Side-chain replacements in a minibinder against a Bacteroidales TonB-dependent receptor

The starting design was a helical minibinder of 90 residues, modelled with its first and third helices and one loop against a TonB-dependent receptor from Bacteroidales, possibly a single domain of it. All structures and effects on binding came from computational prediction, not from laboratory tests.

Target sequence: MISGRVISTEKEVVDFATVYLKGTSYGCSTNEKGLYHIQAPAGEYTLVVTAVGYKTVERKVRLIADDRVKENLVIAPLVTELGEVTVTTSGVSESINPHSMP

Starting design: NNLRRRRDRELKRSVIKILRKIQKFADEEIFSKKDRDKKKIREKFKELMDEIEKLLNEARSMKTKLARRLAALLEQAIEELETFFRIATQ

The binder's first helix lay across target Phe16 and formed hydrogen bonds through Gln23 and Asp27, and the following loop set Phe31 against the target surface around Tyr20. The third helix ran past target Val52, reaching target Leu82 at one end and Tyr20 at the other. Each round altered the reference, meaning the best design up to that point. Replacements were always in the binder and were carried forward only where stated.

Round 1 changed arginine 20 to valine and phenylalanine 31 to asparagine. Arg20 had rested on target Phe16, and Phe31 on target Thr18, Tyr20 and Ser25 through Gly27. Predicted binding fell far below the reference. The variant could not be placed reliably on the target. A small amide probably covered that broad patch poorly, although the two replacements were not separated.

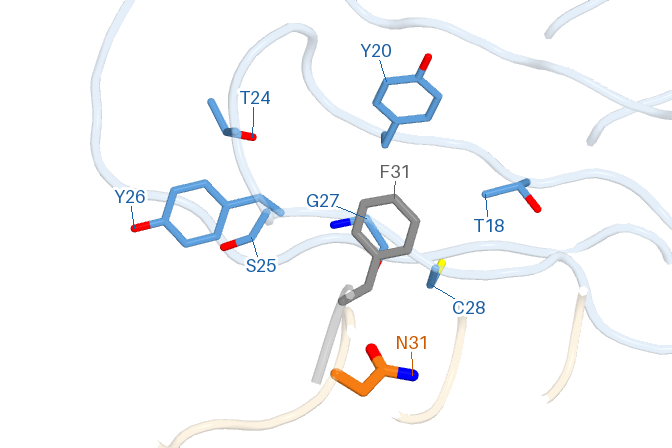
Phenylalanine 31 to asparagine, overlaid on the reference pose near target Thr18, Tyr20 and Tyr26, with the old side chain gray, the new one orange and target residues blue. The close-ups each come from a single predicted structure, whose polar contacts are dashed; a bond that most other predictions lack is treated as absent in the text.

Round 2 changed arginine 68 to lysine and leucine 73 to isoleucine. Arg68 had touched target Leu82, and Leu73 target Val52, Val85 and Ile96. The pair yielded a much looser predicted binder. Lys68 still reached Leu82, but Ile73 kept only Val52, and binder Arg69 lost Leu82. Isoleucine branches closer to the backbone, which may have spoiled the fit, though the lysine could also have contributed.

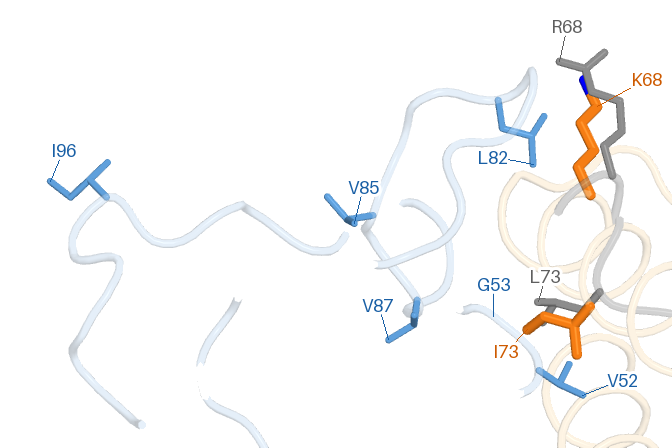
Leucine 73 to isoleucine and arginine 68 to lysine, near target Val52, Leu82, Val85 and Ile96.

Round 3 changed leucine 73 to arginine and glutamine 76 to glutamate. Beside the hydrophobic contacts of Leu73, Gln76 had touched target Val52 and hydrogen-bonded to the backbone of target Ala51, Gly53 and Tyr54. With these replacements, the modelled association seemed to deteriorate sharply. No dependable pose emerged. Either could have been responsible, since arginine brings charge to a nonpolar site and glutamate cannot donate hydrogen bonds to backbone carbonyls.

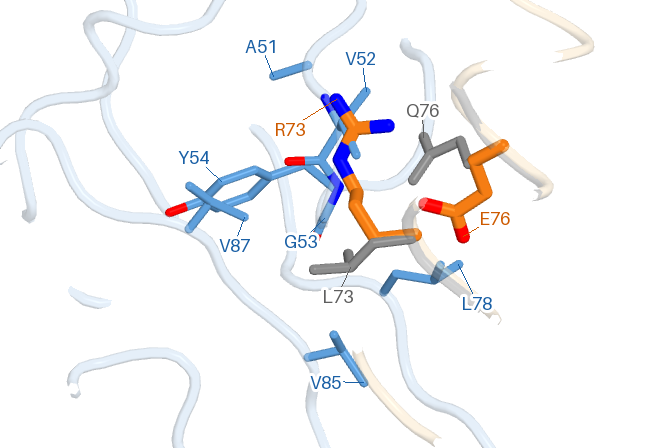
Leucine 73 to arginine and glutamine 76 to glutamate, overlaid on the reference pose near target Ala51 through Tyr54.

Round 4 changed isoleucine 16 to valine and phenylalanine 31 to alanine. Ile16 had only grazed target Gly91 and Ser93, whereas Phe31 covered the Tyr20 patch. Computed binding was down by a wide margin, and the binder's placement was uncertain. Removing the aromatic ring seemed the likelier cause, as it had made far more contact.

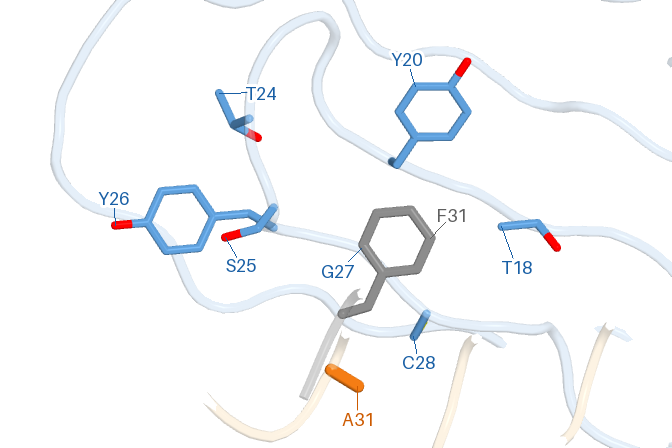
Phenylalanine 31 to alanine, overlaid on the reference pose near target Thr18, Tyr20 and Tyr26.

Round 5 changed arginine 69 to glutamine, at a third-helix position that had leaned on target Leu82. This yielded a predicted binder about equivalent to the reference. Gln69 touched target Leu82 and Val85, suggesting that the contact did not require a positive charge.

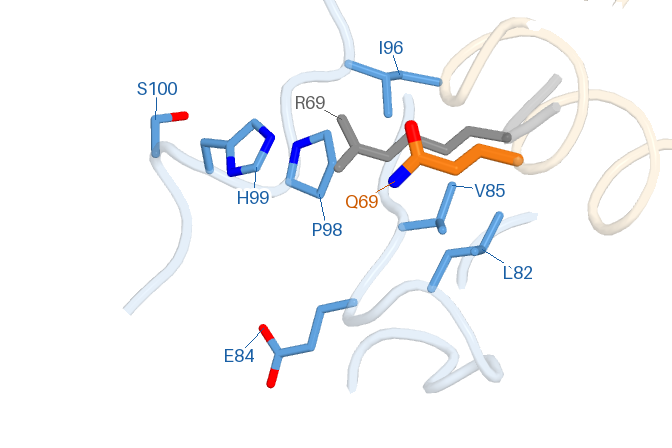
Arginine 69 to glutamine, near target Leu82 and Val85.

Round 6 changed glutamine 23 to alanine. Gln23 had lain against target Phe16 and hydrogen-bonded to its backbone. With alanine, the predicted association seemed to weaken. Ala23 still touched Phe16 and made a backbone hydrogen bond to target Ser29, against which binder Asp27 now also settled. These gains apparently did not make up for the longer, polar side chain.

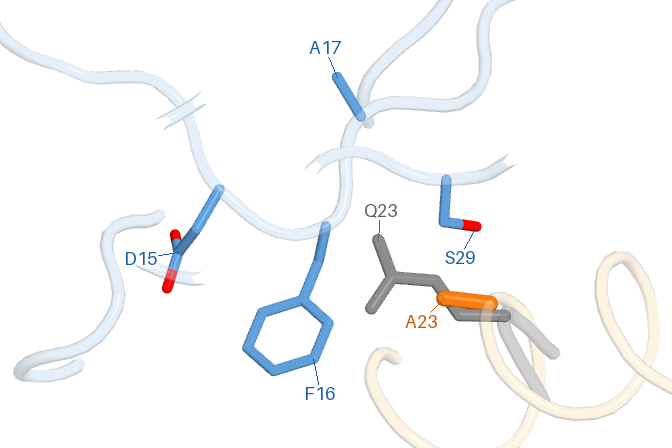
Glutamine 23 to alanine, near target Phe16 and Ser29.

Round 7 changed isoleucine 87 to proline, near the end of the third helix, where Ile87 had met target Tyr20 and Ser25. Predicted binding dropped steeply. The model found no convincing arrangement for the complex. Proline lacks a backbone amide hydrogen and may have distorted the helix while also removing a hydrophobic contact.

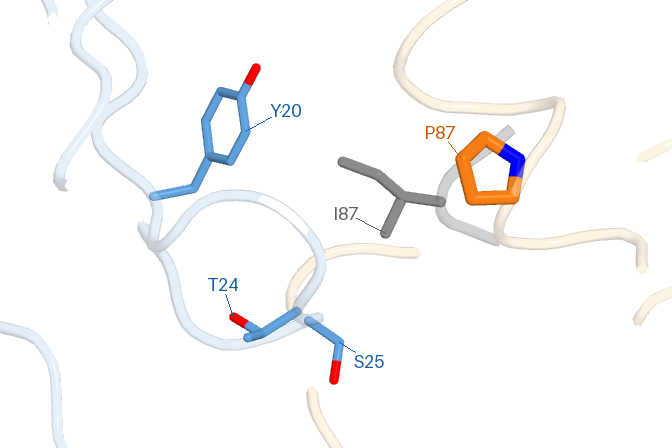
Isoleucine 87 to proline, overlaid on the reference pose near target Tyr20, Thr24 and Ser25.

Round 8 changed lysine 12 to glycine in the first helix, where Lys12 had touched target Ile96. The result was a binder predicted to match the reference. Gly12 made no persistent contact, while binder Leu70 gained one with target Val92. The lysine's contact was presumably dispensable or compensated.

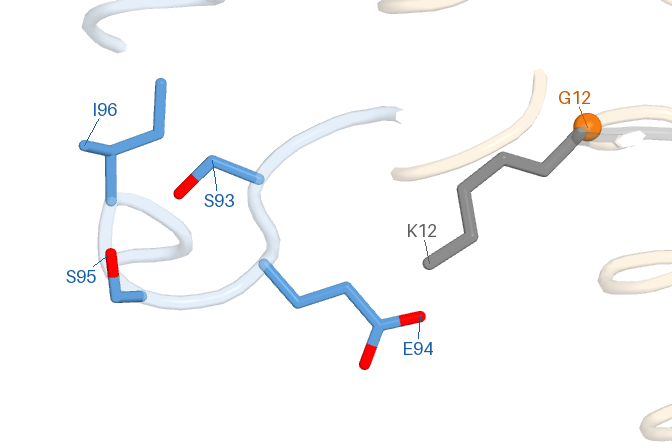
Lysine 12 to glycine, near target Ser93 through Ile96.

Round 9 changed isoleucine 30 to tyrosine. Ile30, at the end of the first helix, had merely brushed target Ser25. With tyrosine, the computed association seemed to deteriorate greatly, and no pose could be trusted. So marginal a contact did not explain this, though the larger ring may have disturbed the binder's own packing beside Phe31.

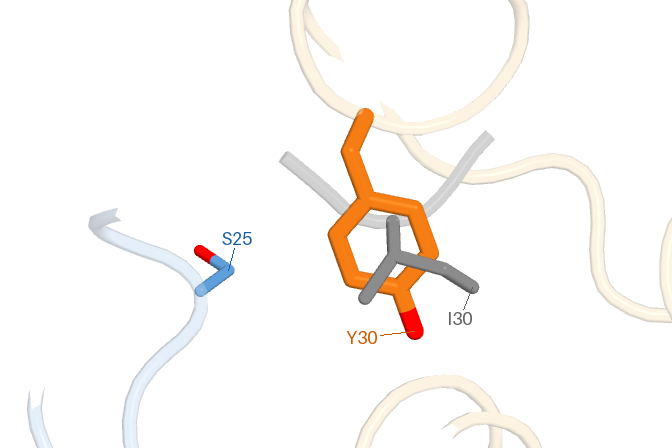
Isoleucine 30 to tyrosine, overlaid on the reference pose near target Ser25.

Round 10 changed arginine 68 to isoleucine and glutamine 76 to valine. Arg68 had contacted target Leu82, and Gln76 had bonded to the backbone around target Val52. Modelled binding was far below the reference. The complex had no reliable geometry. Valine's side chain cannot form those hydrogen bonds, but the accompanying replacement left the cause unresolved.

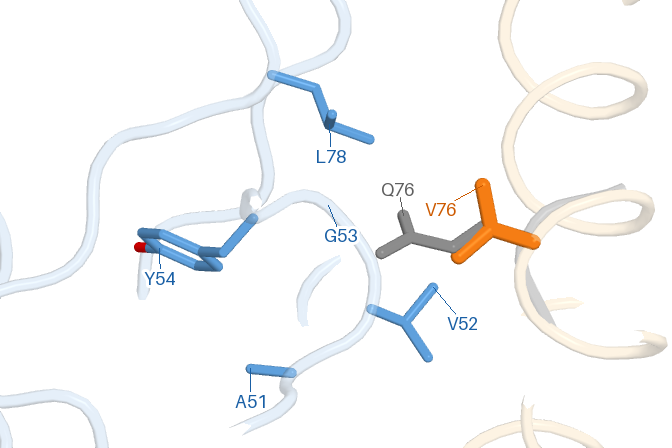
Glutamine 76 to valine, near target Ala51 through Tyr54.

Round 11 changed arginine 13 to valine, at a first-helix position without lasting target contact. This yielded a binder of much the same predicted strength. Val13 likewise stayed clear of the target, which probably explained the indifference.

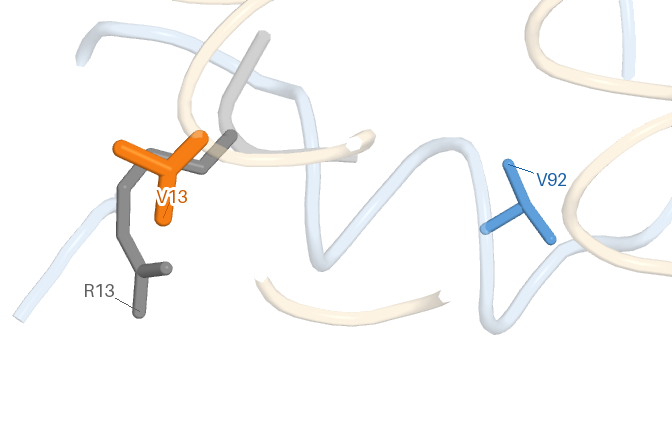
Arginine 13 to valine, near target Val92.

Round 12 changed glutamate 80 to isoleucine in the third helix. Glu80 had hydrogen-bonded to the backbone of target Val52. With isoleucine, the predicted association seemed to improve, and this variant became the reference. Ile80 nestled against Val52, and binder Phe84 gained contact with target Thr50. Nonpolar packing apparently suited this site better than a carboxylate, which is costly to strip of water.

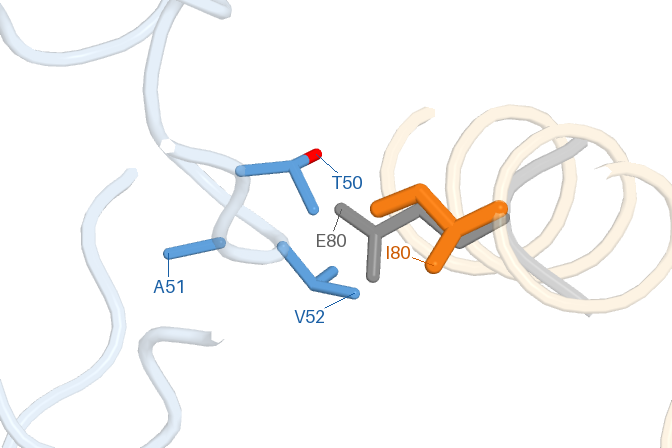
Glutamate 80 to isoleucine, near target Thr50, Ala51 and Val52.

Round 13 changed isoleucine 16 to arginine. In the new reference, Ile16 had rested against target Gly91. Predicted binding was essentially flat. Arg16 only skimmed target Thr89, Gly91 and Val92, and seemed to find no partner for its charge.

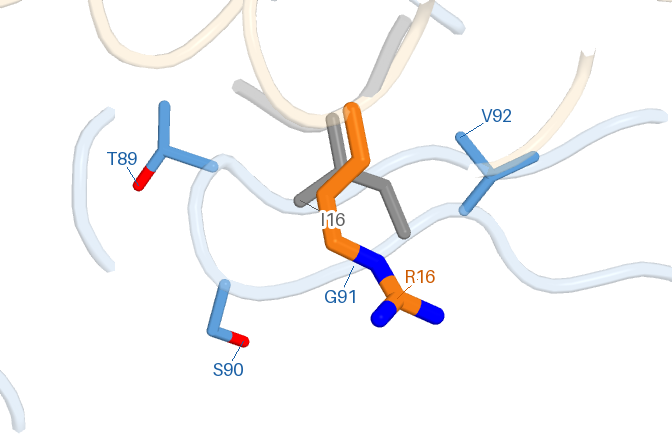
Isoleucine 16 to arginine, near target Thr89 through Val92.

Round 14 changed phenylalanine 31 to tyrosine and phenylalanine 84 to leucine. Phe31 had covered the patch around target Tyr20, and Phe84 had touched target Thr18 and Thr50. Together they yielded a far looser binder in the prediction, with no well-defined pose. The added hydroxyl may have fitted poorly, or leucine may have left the threonines undercovered.

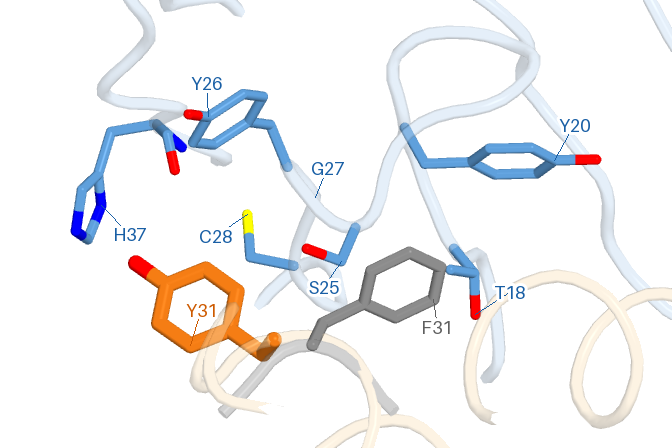
Phenylalanine 31 to tyrosine, overlaid on the reference pose near target Thr18, Tyr20 and Tyr26.

Round 15 changed phenylalanine 31 to arginine and leucine 73 to phenylalanine. Phe31 had occupied its usual patch, and Leu73 sat among target Val52, Val85 and Val92. With both replaced, the modelled association seemed to deteriorate severely. Placement was again unreliable. Charge at the first site and extra bulk at the second were both plausible causes.

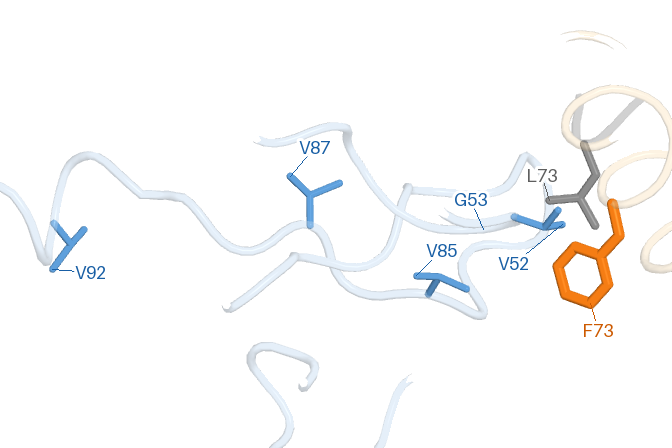
Leucine 73 to phenylalanine, near target Val52, Val85 and Val92.

Round 16 changed isoleucine 16 to arginine and leucine 70 to glutamine. The old residues had touched target Gly91 and Val92, respectively. Predicted binding rose, and the variant became the reference, retaining Ile80. Arg16 now formed a salt bridge with target Asp15 and lay against target Phe16, which binder Leu19 also reached. Gln70 made no stable contact, and binder Arg36 lost a hydrogen bond to target Ser25. Because Arg16 alone had been neutral, the gain appeared to need Gln70, perhaps because releasing Val92 freed the arginine to turn toward Asp15. Gln70 was not tested alone.

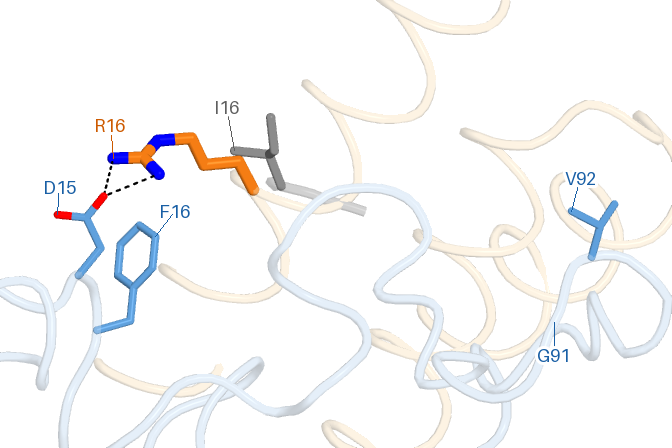
Isoleucine 16 to arginine, near target Asp15, Phe16, Gly91 and Val92.

Round 17 changed leucine 66 to lysine and arginine 69 to glutamine. In this reference, Leu66 had no regular target contact and Arg69 just reached target Thr80. The pair yielded a predicted binder comparable to the reference. The pose shifted, and neither new residue engaged the target consistently, suggesting that this end of the third helix contributed little.

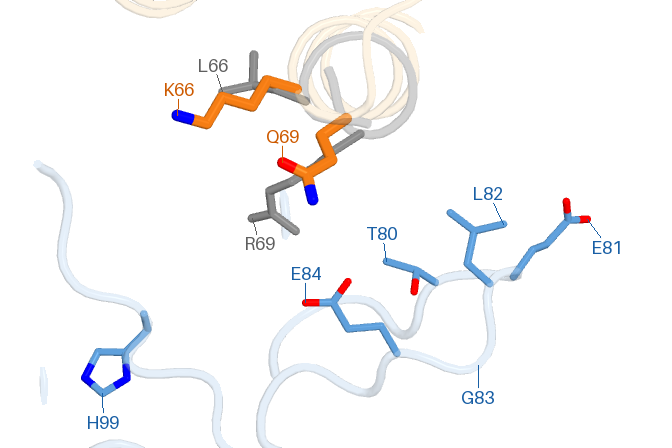
Arginine 69 to glutamine and leucine 66 to lysine, near target Thr80 through Glu84.

Round 18 changed leucine 73 to isoleucine, where Leu73 had lain against target Val52. With this single replacement, the predicted association seemed to deteriorate markedly. Ile73 still touched Val52, but the pose shifted and binder Gln76 gained a hydrogen bond to the backbone of target Ala51. The contacts alone did not explain the loss, which may have reflected isoleucine's different shape or lower helix propensity.

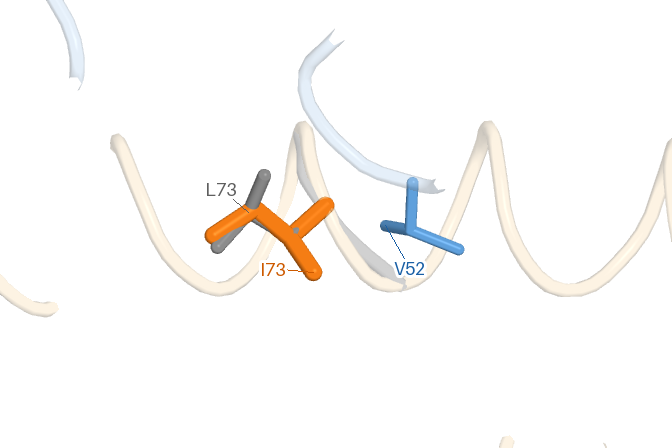
Leucine 73 to isoleucine beside target Val52, with the previous binder overlaid on the new pose.

Round 19 changed leucine 73 to isoleucine and isoleucine 87 to leucine. The old residues had contacted target Val52 and Tyr20, respectively. Computed binding was far down against the reference. Ile73 kept Val52 and binder Gln76 again bonded to target Ala51, but Leu87 moved to target Gly23 and Thr24, and binder Phe84 lost target Thr50. Since Ile73 alone had caused a large predicted loss, the effect of Leu87 remained unclear.

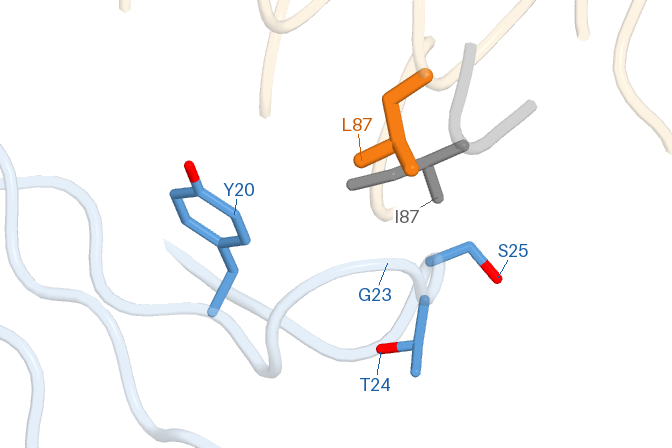
Isoleucine 87 to leucine, near target Tyr20 and Gly23 through Ser25.

The best design overall came from round 16 and carried isoleucine 16 to arginine, leucine 70 to glutamine and glutamate 80 to isoleucine. It was predicted to bind far better than the starting design, through a confidently modelled interface.

Final design: NNLRRRRDRELKRSVRKILRKIQKFADEEIFSKKDRDKKKIREKFKELMDEIEKLLNEARSMKTKLARRQAALLEQAIEILETFFRIATQ

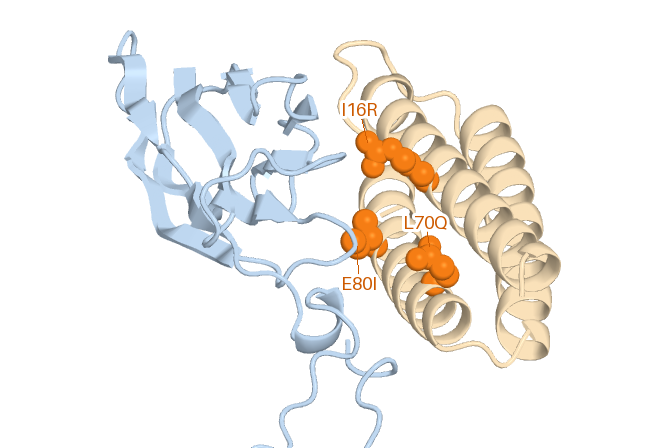
The whole final complex, with the target pale blue, the binder pale orange and side chains differing from the start as orange spheres.

The predictions favored a binder that surrounded target Val52 with aliphatic side chains, namely Leu19, Leu73 and Ile80, while Gln76 bonded to the backbone of target Gly53 and Tyr54. On the neighboring surface around target Thr18 and Tyr20, they favored large nonpolar residues, namely binder Phe31, Phe84 and Ile87. Around target Asp15, Phe16 and Ser29, the preferred binder offered long or polar side chains: Arg16 for the salt bridge, in company with Gln70, Arg20 and Gln23 over the aromatic ring, and Asp27 for hydrogen bonds to the serine. Binder positions 12, 13, 66 and 69 tolerated the replacements tried.

The single replacements that the predictions disfavored were isoleucine at binder position 73, proline at 87, tyrosine at 30 and alanine at 23, and glutamate served less well than isoleucine at 80. Every variant lacking binder Phe31 or Gln76 also had much weaker predicted binding, which argued for keeping both, although neither was ever replaced alone.